Designing a minibinder against an Apibacter endonuclease/exonuclease/phosphatase family protein

We start with a 66-residue minibinder that lays its beta strands across a largely helical patch of its target, an endonuclease/exonuclease/phosphatase family protein from Apibacter. Every structure and binding outcome here is a computational prediction, and none comes from an assay.

The target sequence is: MHHTIAFYNVENLYESDIYKNKLISKLPFQGSRSWDISRYRNKLLKIAKTISSIGVKETQKLPTFFGLCEIENKKVIDELLEKFPFKANYGYVHKDSLDERGIDTAFFYNKEFLTIQESEFLRIPIFNDDGTRDYTRDITYTKGKLEGNMVHFFVLHLPSKRENNINVSKRIYILRELRKKLNEIFDKDAFANIIIMGDFNEDPTTTYLYQQLWNKKTVQELKERELYNPFENLYKNNVYSTFHEGKGMLFDQIIFSKSFFEEKNKLRYSSSNVFNAPYLQNTEREKLGTPWRTYSGSRYLGGYSDHFPVYAIIESIK

The starting design is: MIRVDIVLNKENREKLLEEIKKLLDESEDGQVDVLAKDENGEWVELFAIRVGEEIIVLAEDDEFLR

Computed backbone of the complex, before any changes:
């Protein structure tokens, strides 16, 4: 059976202004935006439409799993799920983070296929150069059985340059702490099925991703506890999930443990791609093929997100 | 975007779903964006997609689907 795993940075999906969005009023870049109920409901529909489409052509099923980032809280999550006619079929793992933007990561799963055993929120302490605390998004960790096979899921949203002046050292520290957690899992199960998804705020070819996560460039090079990032080849072929000043980037990625590439394993990697359906894209000549974003600065554009979703397909073998 | 001459209410729910099935069968990719009027005469946007043998219909205001 084939399963779609997706990740989507949904671009600042906050509660509408009518719910007293206390965290938005603290952010300078958000102070001039109008986020009324009409815009909020339209955004929820757009996100629900997108999620309902990812991997459907390939599998004839809704995504079995998806991770989101840039979503504000439980209320927004619950209201997003009300748009799915199958709300009773999906569960989620989420906790409010201490992030100064008031945005979170969250993990979603189809209850028919995944039985949750454990969840954890990795709240990694990081610091600015001046020694003050920098508060960022938690890593959402979920452990469960996919059709009887244990799987470990991580959803992350690493610090960007826009959040403060120092990004590389903070991203490295978070990835190092994640690697420690991966090693604890491998200590208990040398053949653990691990899937890491998120907005890494860095392209797949970045040296410190290889160093901290033990990513390898080819499946054939994979040794024990090592990971494979299929998004590296997509990036090398000029496939992008987000853009800045005309430059394409592939910050959104899904990374797999070695087990998904072994013949004896019952969960196997099949494929991955960026979900860049035409309705997600700008049609204007100067922006053709880039994500149709919700806002550009204070200007409302009414689009889906400034990121495309990414997805992968795995096969479960009986 | 396809306009459908069916008023969105619970009475017309089955008629709407049959028209959506027809539109999905004619579509290239098994999905369609639809405009239809509510009982107040306001245009409402719908999205429909075929997922295996099932049809999913989404709307900003989905009261009539319940």
């Amino acid at each position: 059976m084939h399963h779609t795993i997706a990740f989507y940075n949904v671009e600042n999906l906050y509660e509408s202004d009518i719910y007293k969005n206390k965290l938005i009023s603290k952010l300078p870049f958000q102070g001039s935006r109008s986020w009324d109920i009409s815009r909020y409901r339209n955004k929820l529909l757009k996100i629900a439409k997108t999620i309902s489409s990812i991997g459907v052509k390939e599998t004839q099923k809704l995504p079995t799993f998806f991770g989101l980032c840039e979503i504000e809280n439980k209320k927004v999550i619950d209201e997003l799920l009300e748009k799915f006619p199958f709300k009773a079929n999906y569960g989620y793992v989420h906790k409010d983070s201490l992030d100064e933007r008031g945005i979170d990561t969250a993990f979603f799963y189809n209850k028919e296929f995944l039985t949750i055993q454990e969840s954890e929120f990795l709240r990694i302490p990081i610091f600015n150069d001046d020694g003050t605390r920098d508060y960022t998004r938690d890593i959402t960790y979920t452990k469960g059985k996919l059709e009887g096979n244990m799987v470990h899921f991580f959803v992350l949203h690493l610090p960007s340059k826009r959040e403060n002046n120092i990004n590389v050292s903070k991203r490295i520290y978070i990835l190092r702490e994640l690697r420690k957690k991966l090693n604890e899992i491998f200590d208990k199960d040398a053949f653990a099925n691990i899937i890491i998804m998120g907005d890494f705020n860095e392209d797949p070819t970045t040296t410190y991703l290889y160093q901290q996560l033990w990513n390898k460039k080819t499946v054939q090079e994979l040794k024990e506890r090592e990971l494979y990032n299929p998004f590296e080849n997509l990036y090398k072929n000029n496939v992008y999930s987000t853009f800045h000043e005309g430059k394409g980037m592939l910050f959104d990625q899904i990374i797999f443990s070695k087990s998904f590439f072994e013949e004896k394993n019952k969960l196997r990697y099949s494929s991955s791609n960026v979900f860049n359906a035409p309705y997600l894209q700008n049609t204007e000549r100067e922006k053709l093929g880039t994500p149709w974003r919700t806002y550009s600065g204070s200007r409302y554009l009414g689009g889906y997100s400034d990121h495309f979703p990414v997805y992968a397909i795995i096969e479960s073998i009986k | 975007m396809i306009r459908v001459d069916i008023v969105l209410n619970k009475e017309n729910r089955e008629k709407l779903l049959e028209e959506i099935k027809k539109l999905l069968d004619e579509s290239e990719d098994g999905q369609v964006d639809v405009l239809a009027k509510d009982e107040n005469g306001e245009w409402v946007e719908l999205f429909a997609i075929r997922v295996g043998e099932e049809i999913i219909v989404l709307a900003e205001d989905d009261e009539f689907l319940r």

In the middle of the interface, the binder's Asp33 forms a salt bridge with target Lys49, while Phe47 and Leu58 lie against that same lysine. Binder Ile49 rests on target Ser53 and Val56, and binder Ile56 on target Leu62, Pro85 and Phe86. At one end, binder Val51 nestles among target Val56, Lys61 and Leu62, and its neighbour Gly52 hydrogen bonds to target Gln60, backbone to backbone. At the other, binder Glu60 leans on target Leu45 and hydrogen bonds to Asn42 and Lys83.

A script chooses the mutations, all in the binder, and each design is compared with the best so far, which we call the parent.

The first design changes aspartate 29 to serine, isoleucine 49 to threonine and alanine 59 to glycine. Predicted binding is weaker. The smaller Thr49 gives up the packing on target Ser53 and Val56, and binder Leu58 loses target Lys49. New hydrogen bonds, from Gly59 to target Lys83 and from Gln31 to target Ser53, apparently do not compensate.

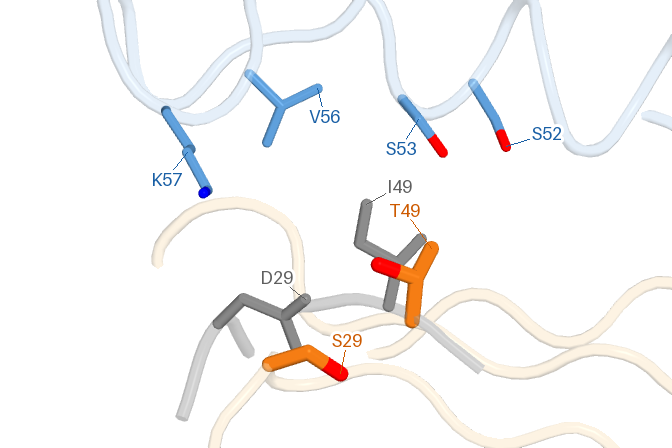
Isoleucine 49 to threonine and aspartate 29 to serine near target Ser53, Val56 and Lys57, with old side chains gray, new ones orange and target residues blue. In every panel, a dashed line is a polar contact in that particular model; the discussion ignores those that don't recur across predictions.

Next come aspartate 29 to asparagine, valine 51 to methionine and glutamate 54 to threonine. The modelled interface deteriorates sharply. Met51 keeps the valine's partners and adds target Gln60, while the other two positions had little or no contact to lose. The contacts do not explain this drop.

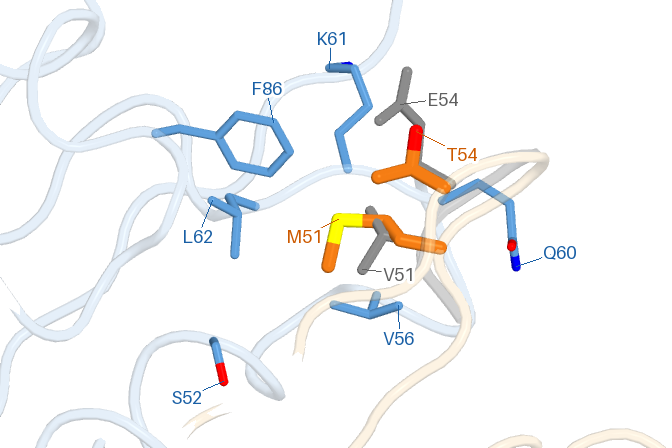
Valine 51 to methionine and glutamate 54 to threonine, with target Val56, Gln60, Lys61 and Leu62.

Now we change isoleucine 49 to phenylalanine, leucine 58 to phenylalanine and alanine 59 to arginine. This is predicted to destabilize the complex severely, leaving no reliable placement for the binder. Leu58 lay against target Ala48 and Lys49, and three larger side chains may hold the sheet away from that helix.

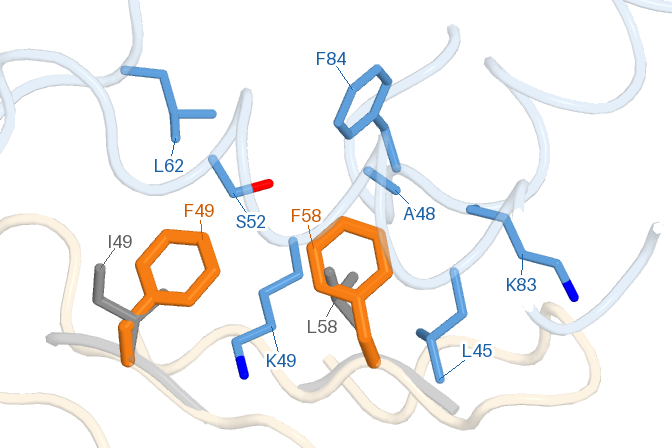
Leucine 58 and isoleucine 49 each to phenylalanine, overlaid on the parent's pose by target Ala48, Lys49 and Ser52.

With glutamine 31 to histidine, isoleucine 49 to tryptophan and glutamate 54 to isoleucine, predicted binding is much weaker. The binder's position is again uncertain. Plausibly, the space that isoleucine filled beside target Ser53 and Val56 cannot take an aromatic ring.

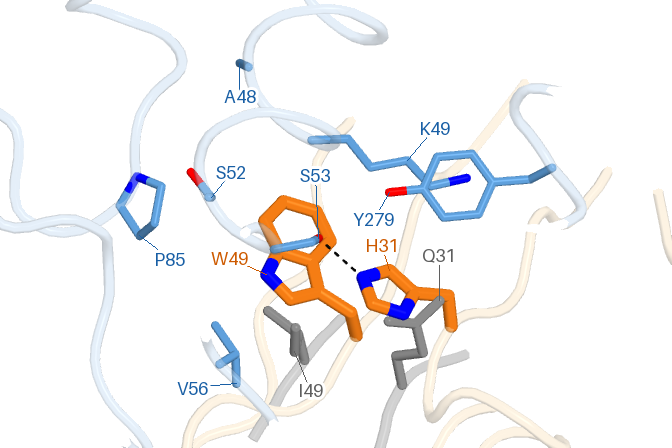
Isoleucine 49 to tryptophan and glutamine 31 to histidine, with target Ser53, Val56 and Tyr279.

Consider phenylalanine 47 to isoleucine, isoleucine 49 to leucine and glutamate 54 to methionine. The modelled interface deteriorates. Ile47 keeps target Lys49 and adds Leu45, but Leu49 only grazes the helix, and binder Glu60 loses target Asn42 and Leu45. Even hydrophobic swaps can come with changes some distance away.

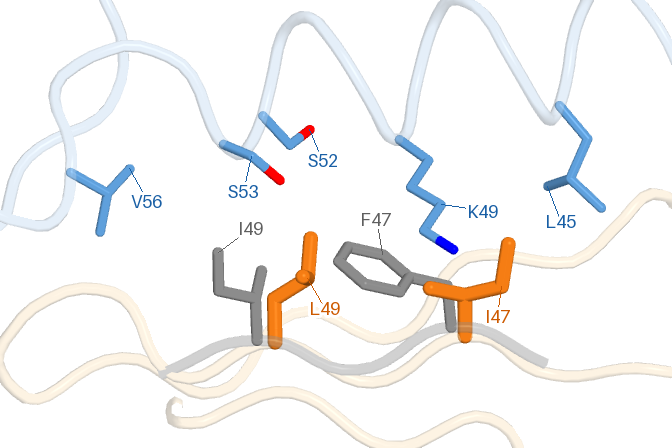
Isoleucine 49 to leucine and phenylalanine 47 to isoleucine, with target Leu45, Lys49 and Ser53.

The next design combines phenylalanine 47 to tryptophan, isoleucine 49 to glutamine and alanine 59 to tryptophan. Its predicted binding is weaker. Trp47 spans target Lys49 and Ser52, and Gln49 hydrogen bonds to that serine's backbone. Binder Glu60, however, lets go of target Asn42, perhaps disturbed by the bulky Trp59 next door.

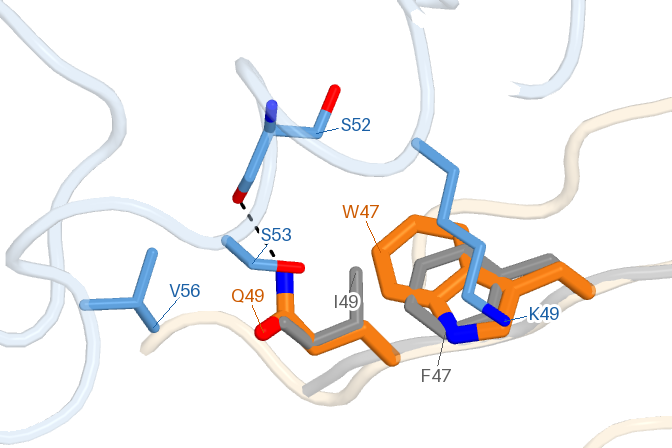
Isoleucine 49 to glutamine and phenylalanine 47 to tryptophan, with target Lys49, Ser52 and Val56.

Changing aspartate 29 to glycine, phenylalanine 47 to tyrosine and arginine 50 to methionine is predicted to destabilize the complex. Tyr47 reaches target Leu45, and binder Ile49 shifts from target Ser53 to Ser52. Once more the hydrogen bond to target Asn42 disappears, which suggests that this polar contact matters.

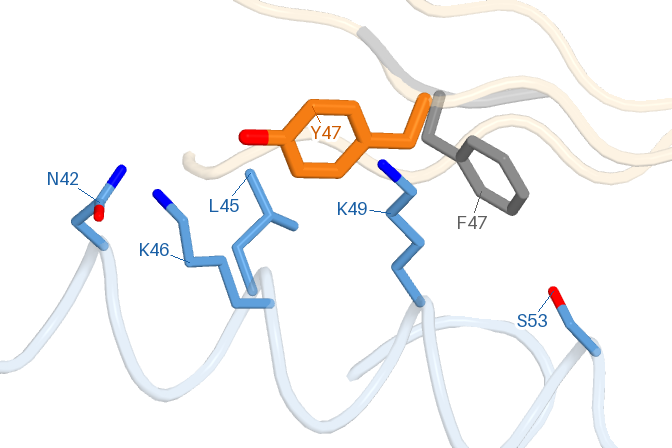
Phenylalanine 47 to tyrosine, with target Asn42, Leu45 and Lys49.

Then we have aspartate 29 to tyrosine, glutamine 31 to lysine and glutamate 60 to aspartate. Predicted binding is far weaker, with no convincing bound arrangement. The shorter Asp60 may miss target Asn42, and Lys31 brings positive charge toward a lysine-rich surface, but we cannot separate these effects.

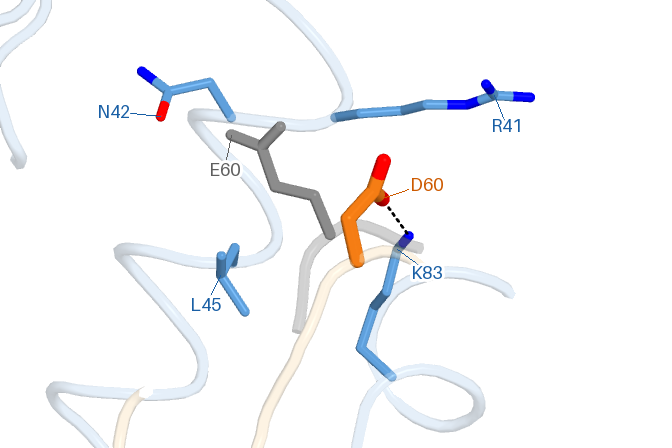
Glutamate 60 to aspartate, with target Arg41, Asn42, Leu45 and Lys83.

What about aspartate 29 to arginine, phenylalanine 47 to leucine and arginine 50 to leucine? The modelled interface deteriorates badly, and the binder cannot be placed with confidence. Positions 29 and 50 only brushed the target, so losing the ring on target Lys49 is one possible cause. Repulsion between Arg29 and target Lys57 is another.

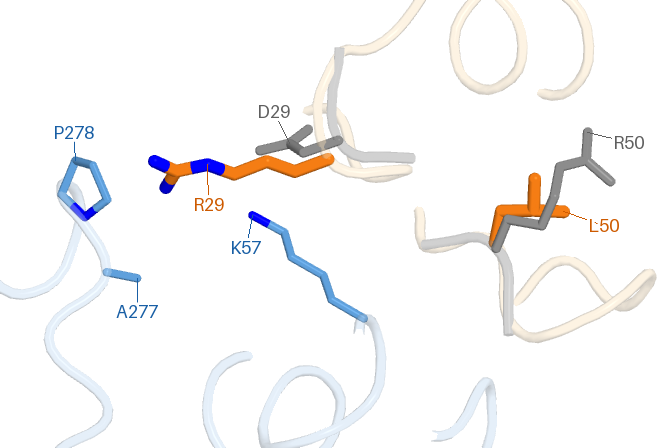
Aspartate 29 to arginine and arginine 50 to leucine, overlaid on the parent's pose by target Lys57, Ala277 and Pro278.

Another design takes valine 51 to tyrosine, glycine 52 to leucine and alanine 59 to tryptophan. Predicted binding is much weaker, and no dependable pose emerges. Glycine allows backbone angles that other residues resist, so replacing it may distort the turn that meets target Gln60, while tyrosine may crowd the valine's niche.

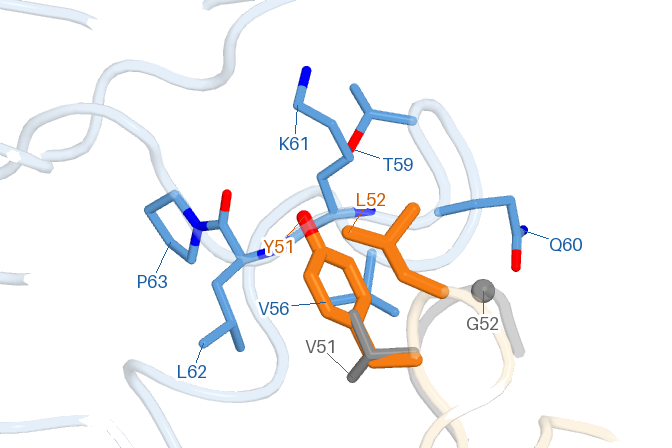
Valine 51 to tyrosine and glycine 52 to leucine, overlaid on the parent's pose by target Val56, Gln60 and Leu62.

From the starting design, we next change phenylalanine 47 to tryptophan, isoleucine 56 to valine and glutamate 60 to aspartate. The modelled interface improves, and this becomes the parent. The broader ring of Trp47 covers target Ser52 as well as Lys49, while binder Val56 retains only target Pro85. Asp60 trades target Asn42 and Leu45 for Arg41, a suitable neighbour for an acid, and binder Arg66 gains a hydrogen bond to the backbone of target Glu82. Trp47 and Asp60 each appeared in a poorer design earlier, so their company evidently matters.

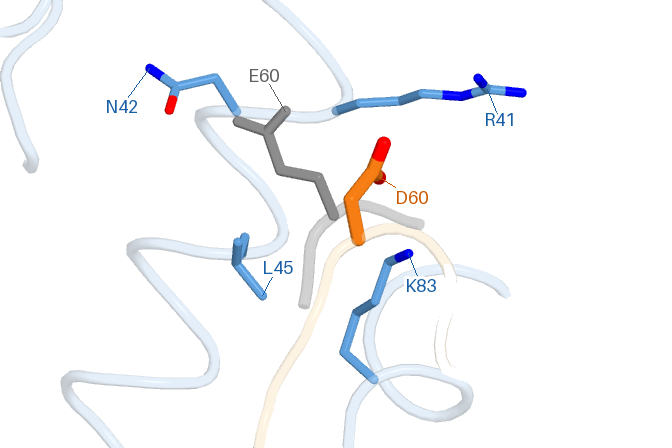
Glutamate 60 to aspartate, with target Arg41, Asn42, Leu45 and Lys83.

On this parent, glutamine 31 to leucine, alanine 59 to valine and aspartate 60 to glutamate are predicted to destabilize the complex greatly. Glu60 only skims target Arg41 and Lys83, which the aspartate engaged. Binder Val51 loses target Leu62, and Arg66 loses target Glu82, so both ends of the interface seem to loosen.

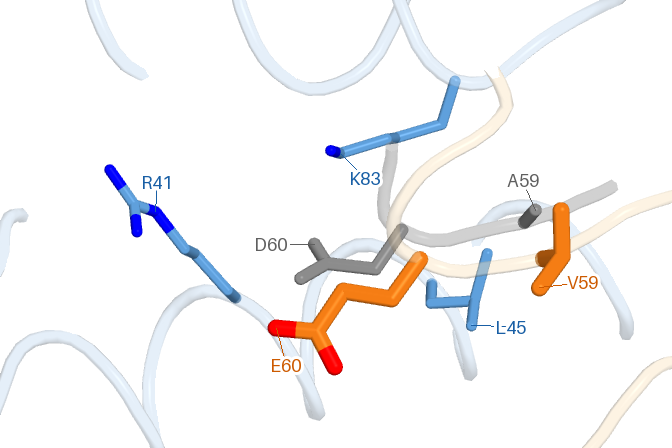
Aspartate 60 to glutamate and alanine 59 to valine, with target Arg41, Leu45 and Lys83.

Now take leucine 8 to alanine, glutamate 28 to proline and tryptophan 43 to glutamate. Predicted binding is stronger, and all three carry forward. None of these positions holds a steady contact before or after, and the salt bridge from Asp33 to target Lys49 is actually lost. The contacts offer no explanation, though an effect on the binder's own fold is possible.

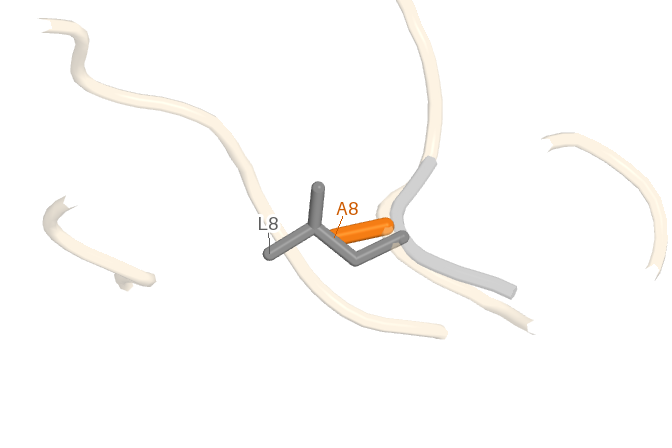
Leucine 8 to alanine, with no target residue close enough to draw.

We follow with glutamate 45 to glutamine, isoleucine 49 to serine and aspartate 61 to asparagine. The set is predicted to stabilize the complex and gives us a new parent. Gln45 hydrogen bonds to target Asn42, where the glutamate had no lasting contact, perhaps because an amide can both donate and accept. Binder Asp33 regains its salt bridge, and Ala59 makes a backbone hydrogen bond to target Lys83. Such gains seem to outweigh the packing lost at position 49 and the polar bonds lost between Asp60 and target Arg41.

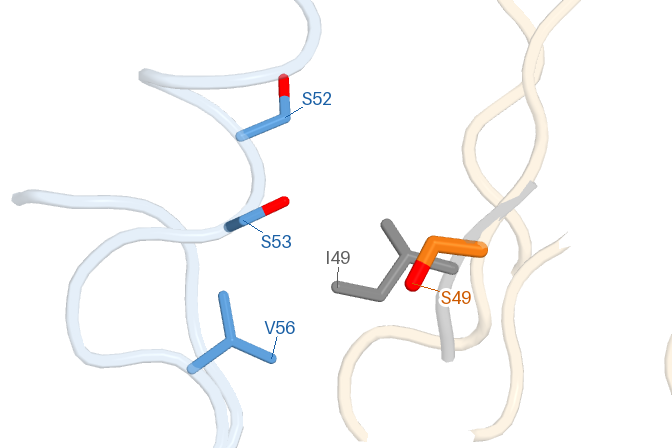
Isoleucine 49 to serine, with target Ser52, Ser53 and Val56.

Next are leucine 58 to phenylalanine, alanine 59 to valine and asparagine 61 to tyrosine. Predicted binding is far weaker, and the binder finds no trustworthy position. Leu58 fitted against target Leu45, Ala48 and Lys49, and a rigid ring may be too large for that spot.

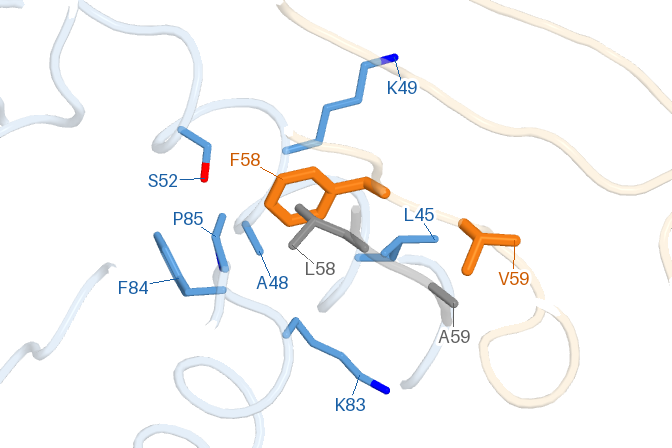
Leucine 58 to phenylalanine and alanine 59 to valine, with target Leu45, Ala48, Lys49 and Lys83.

When we change valine 51 to tryptophan, glycine 52 to threonine and leucine 58 to tyrosine, the modelled interface deteriorates severely. The pose is too uncertain for us to read new contacts. Putting rings at two close-packed sites while removing the turn's glycine probably spoils the fit.

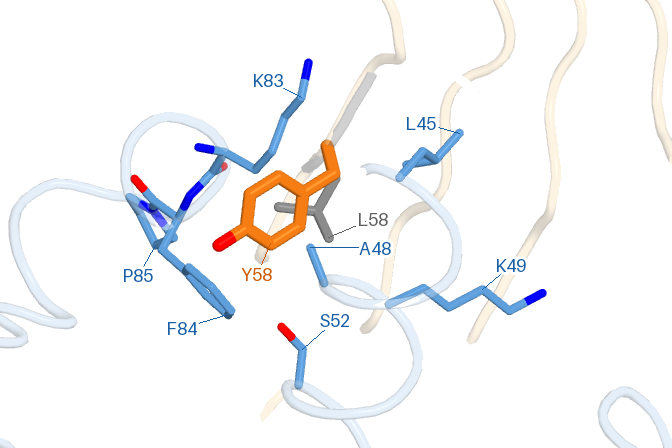
Leucine 58 to tyrosine, overlaid on the parent's pose by target Leu45, Ala48 and Lys49.

With isoleucine 6 to valine, glutamine 45 to tryptophan and alanine 59 to serine, predicted binding is weaker. Trp45 rests on target Leu45 in place of the hydrogen bond to Asn42, and Ser59 lacks the backbone bond to target Lys83. The binder shifts, and its Leu58 and Asp60 both lose target Leu45, as though the tryptophan displaces them.

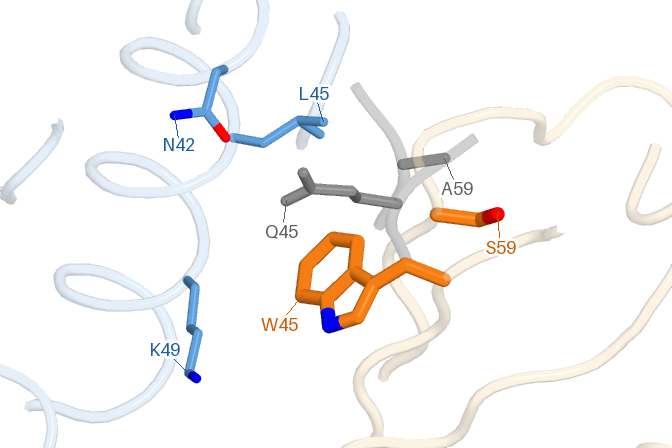
Glutamine 45 to tryptophan and alanine 59 to serine, with target Asn42, Leu45 and Lys49.

The best design overall therefore carries Ala8, Pro28, Glu43, Gln45, Trp47, Ser49, Val56, Asp60 and Asn61. Its predicted binding is far stronger than the starting design's, and its interface is modelled with confidence.

Its sequence is: MIRVDIVANKENREKLLEEIKKLLDESPDGQVDVLAKDENGEEVQLWASRVGEEIVVLADNDEFLR

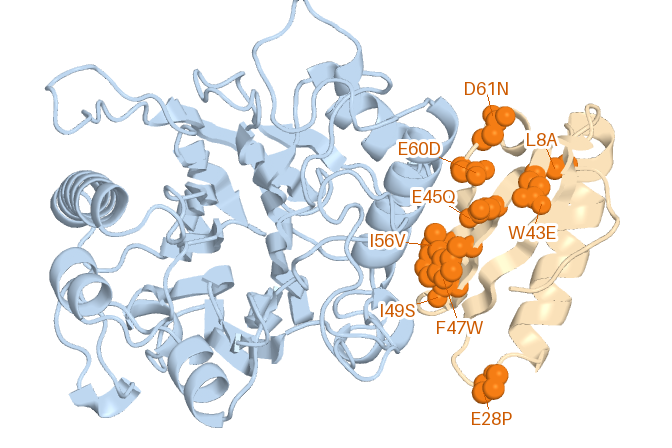
The final complex, with the target pale blue, the binder pale orange and side chains that differ from the start as orange spheres.

So what does this target want? The predictions favor compact hydrophobic side chains on the binder's strands: Leu58 against target Leu45, Ala48 and Lys49, Val51 against target Val56, Lys61 and Leu62, and binder Val56 against target Pro85. They favor a broad ring at binder position 47 over target Lys49 and Ser52, an amide at 45 for target Asn42, and Gly52 and Ala59 for backbone hydrogen bonds to target Gln60 and Lys83.

Around that core, they favor mostly acidic partners for a basic surface. Binder Asp33, Glu54 and Asp62 form salt bridges with target Lys49, Lys87 and Lys83 respectively, binder Asp60 sits against target Arg41, and binder Arg66 pairs with target Glu82.

The predictions disfavor designs with aromatic rings at binder positions 49 or 58, larger residues at 51 or 52, or a replacement for Ala59. Because the mutations always come in threes, each preference is an inference from combinations, and no single mutation can claim the credit.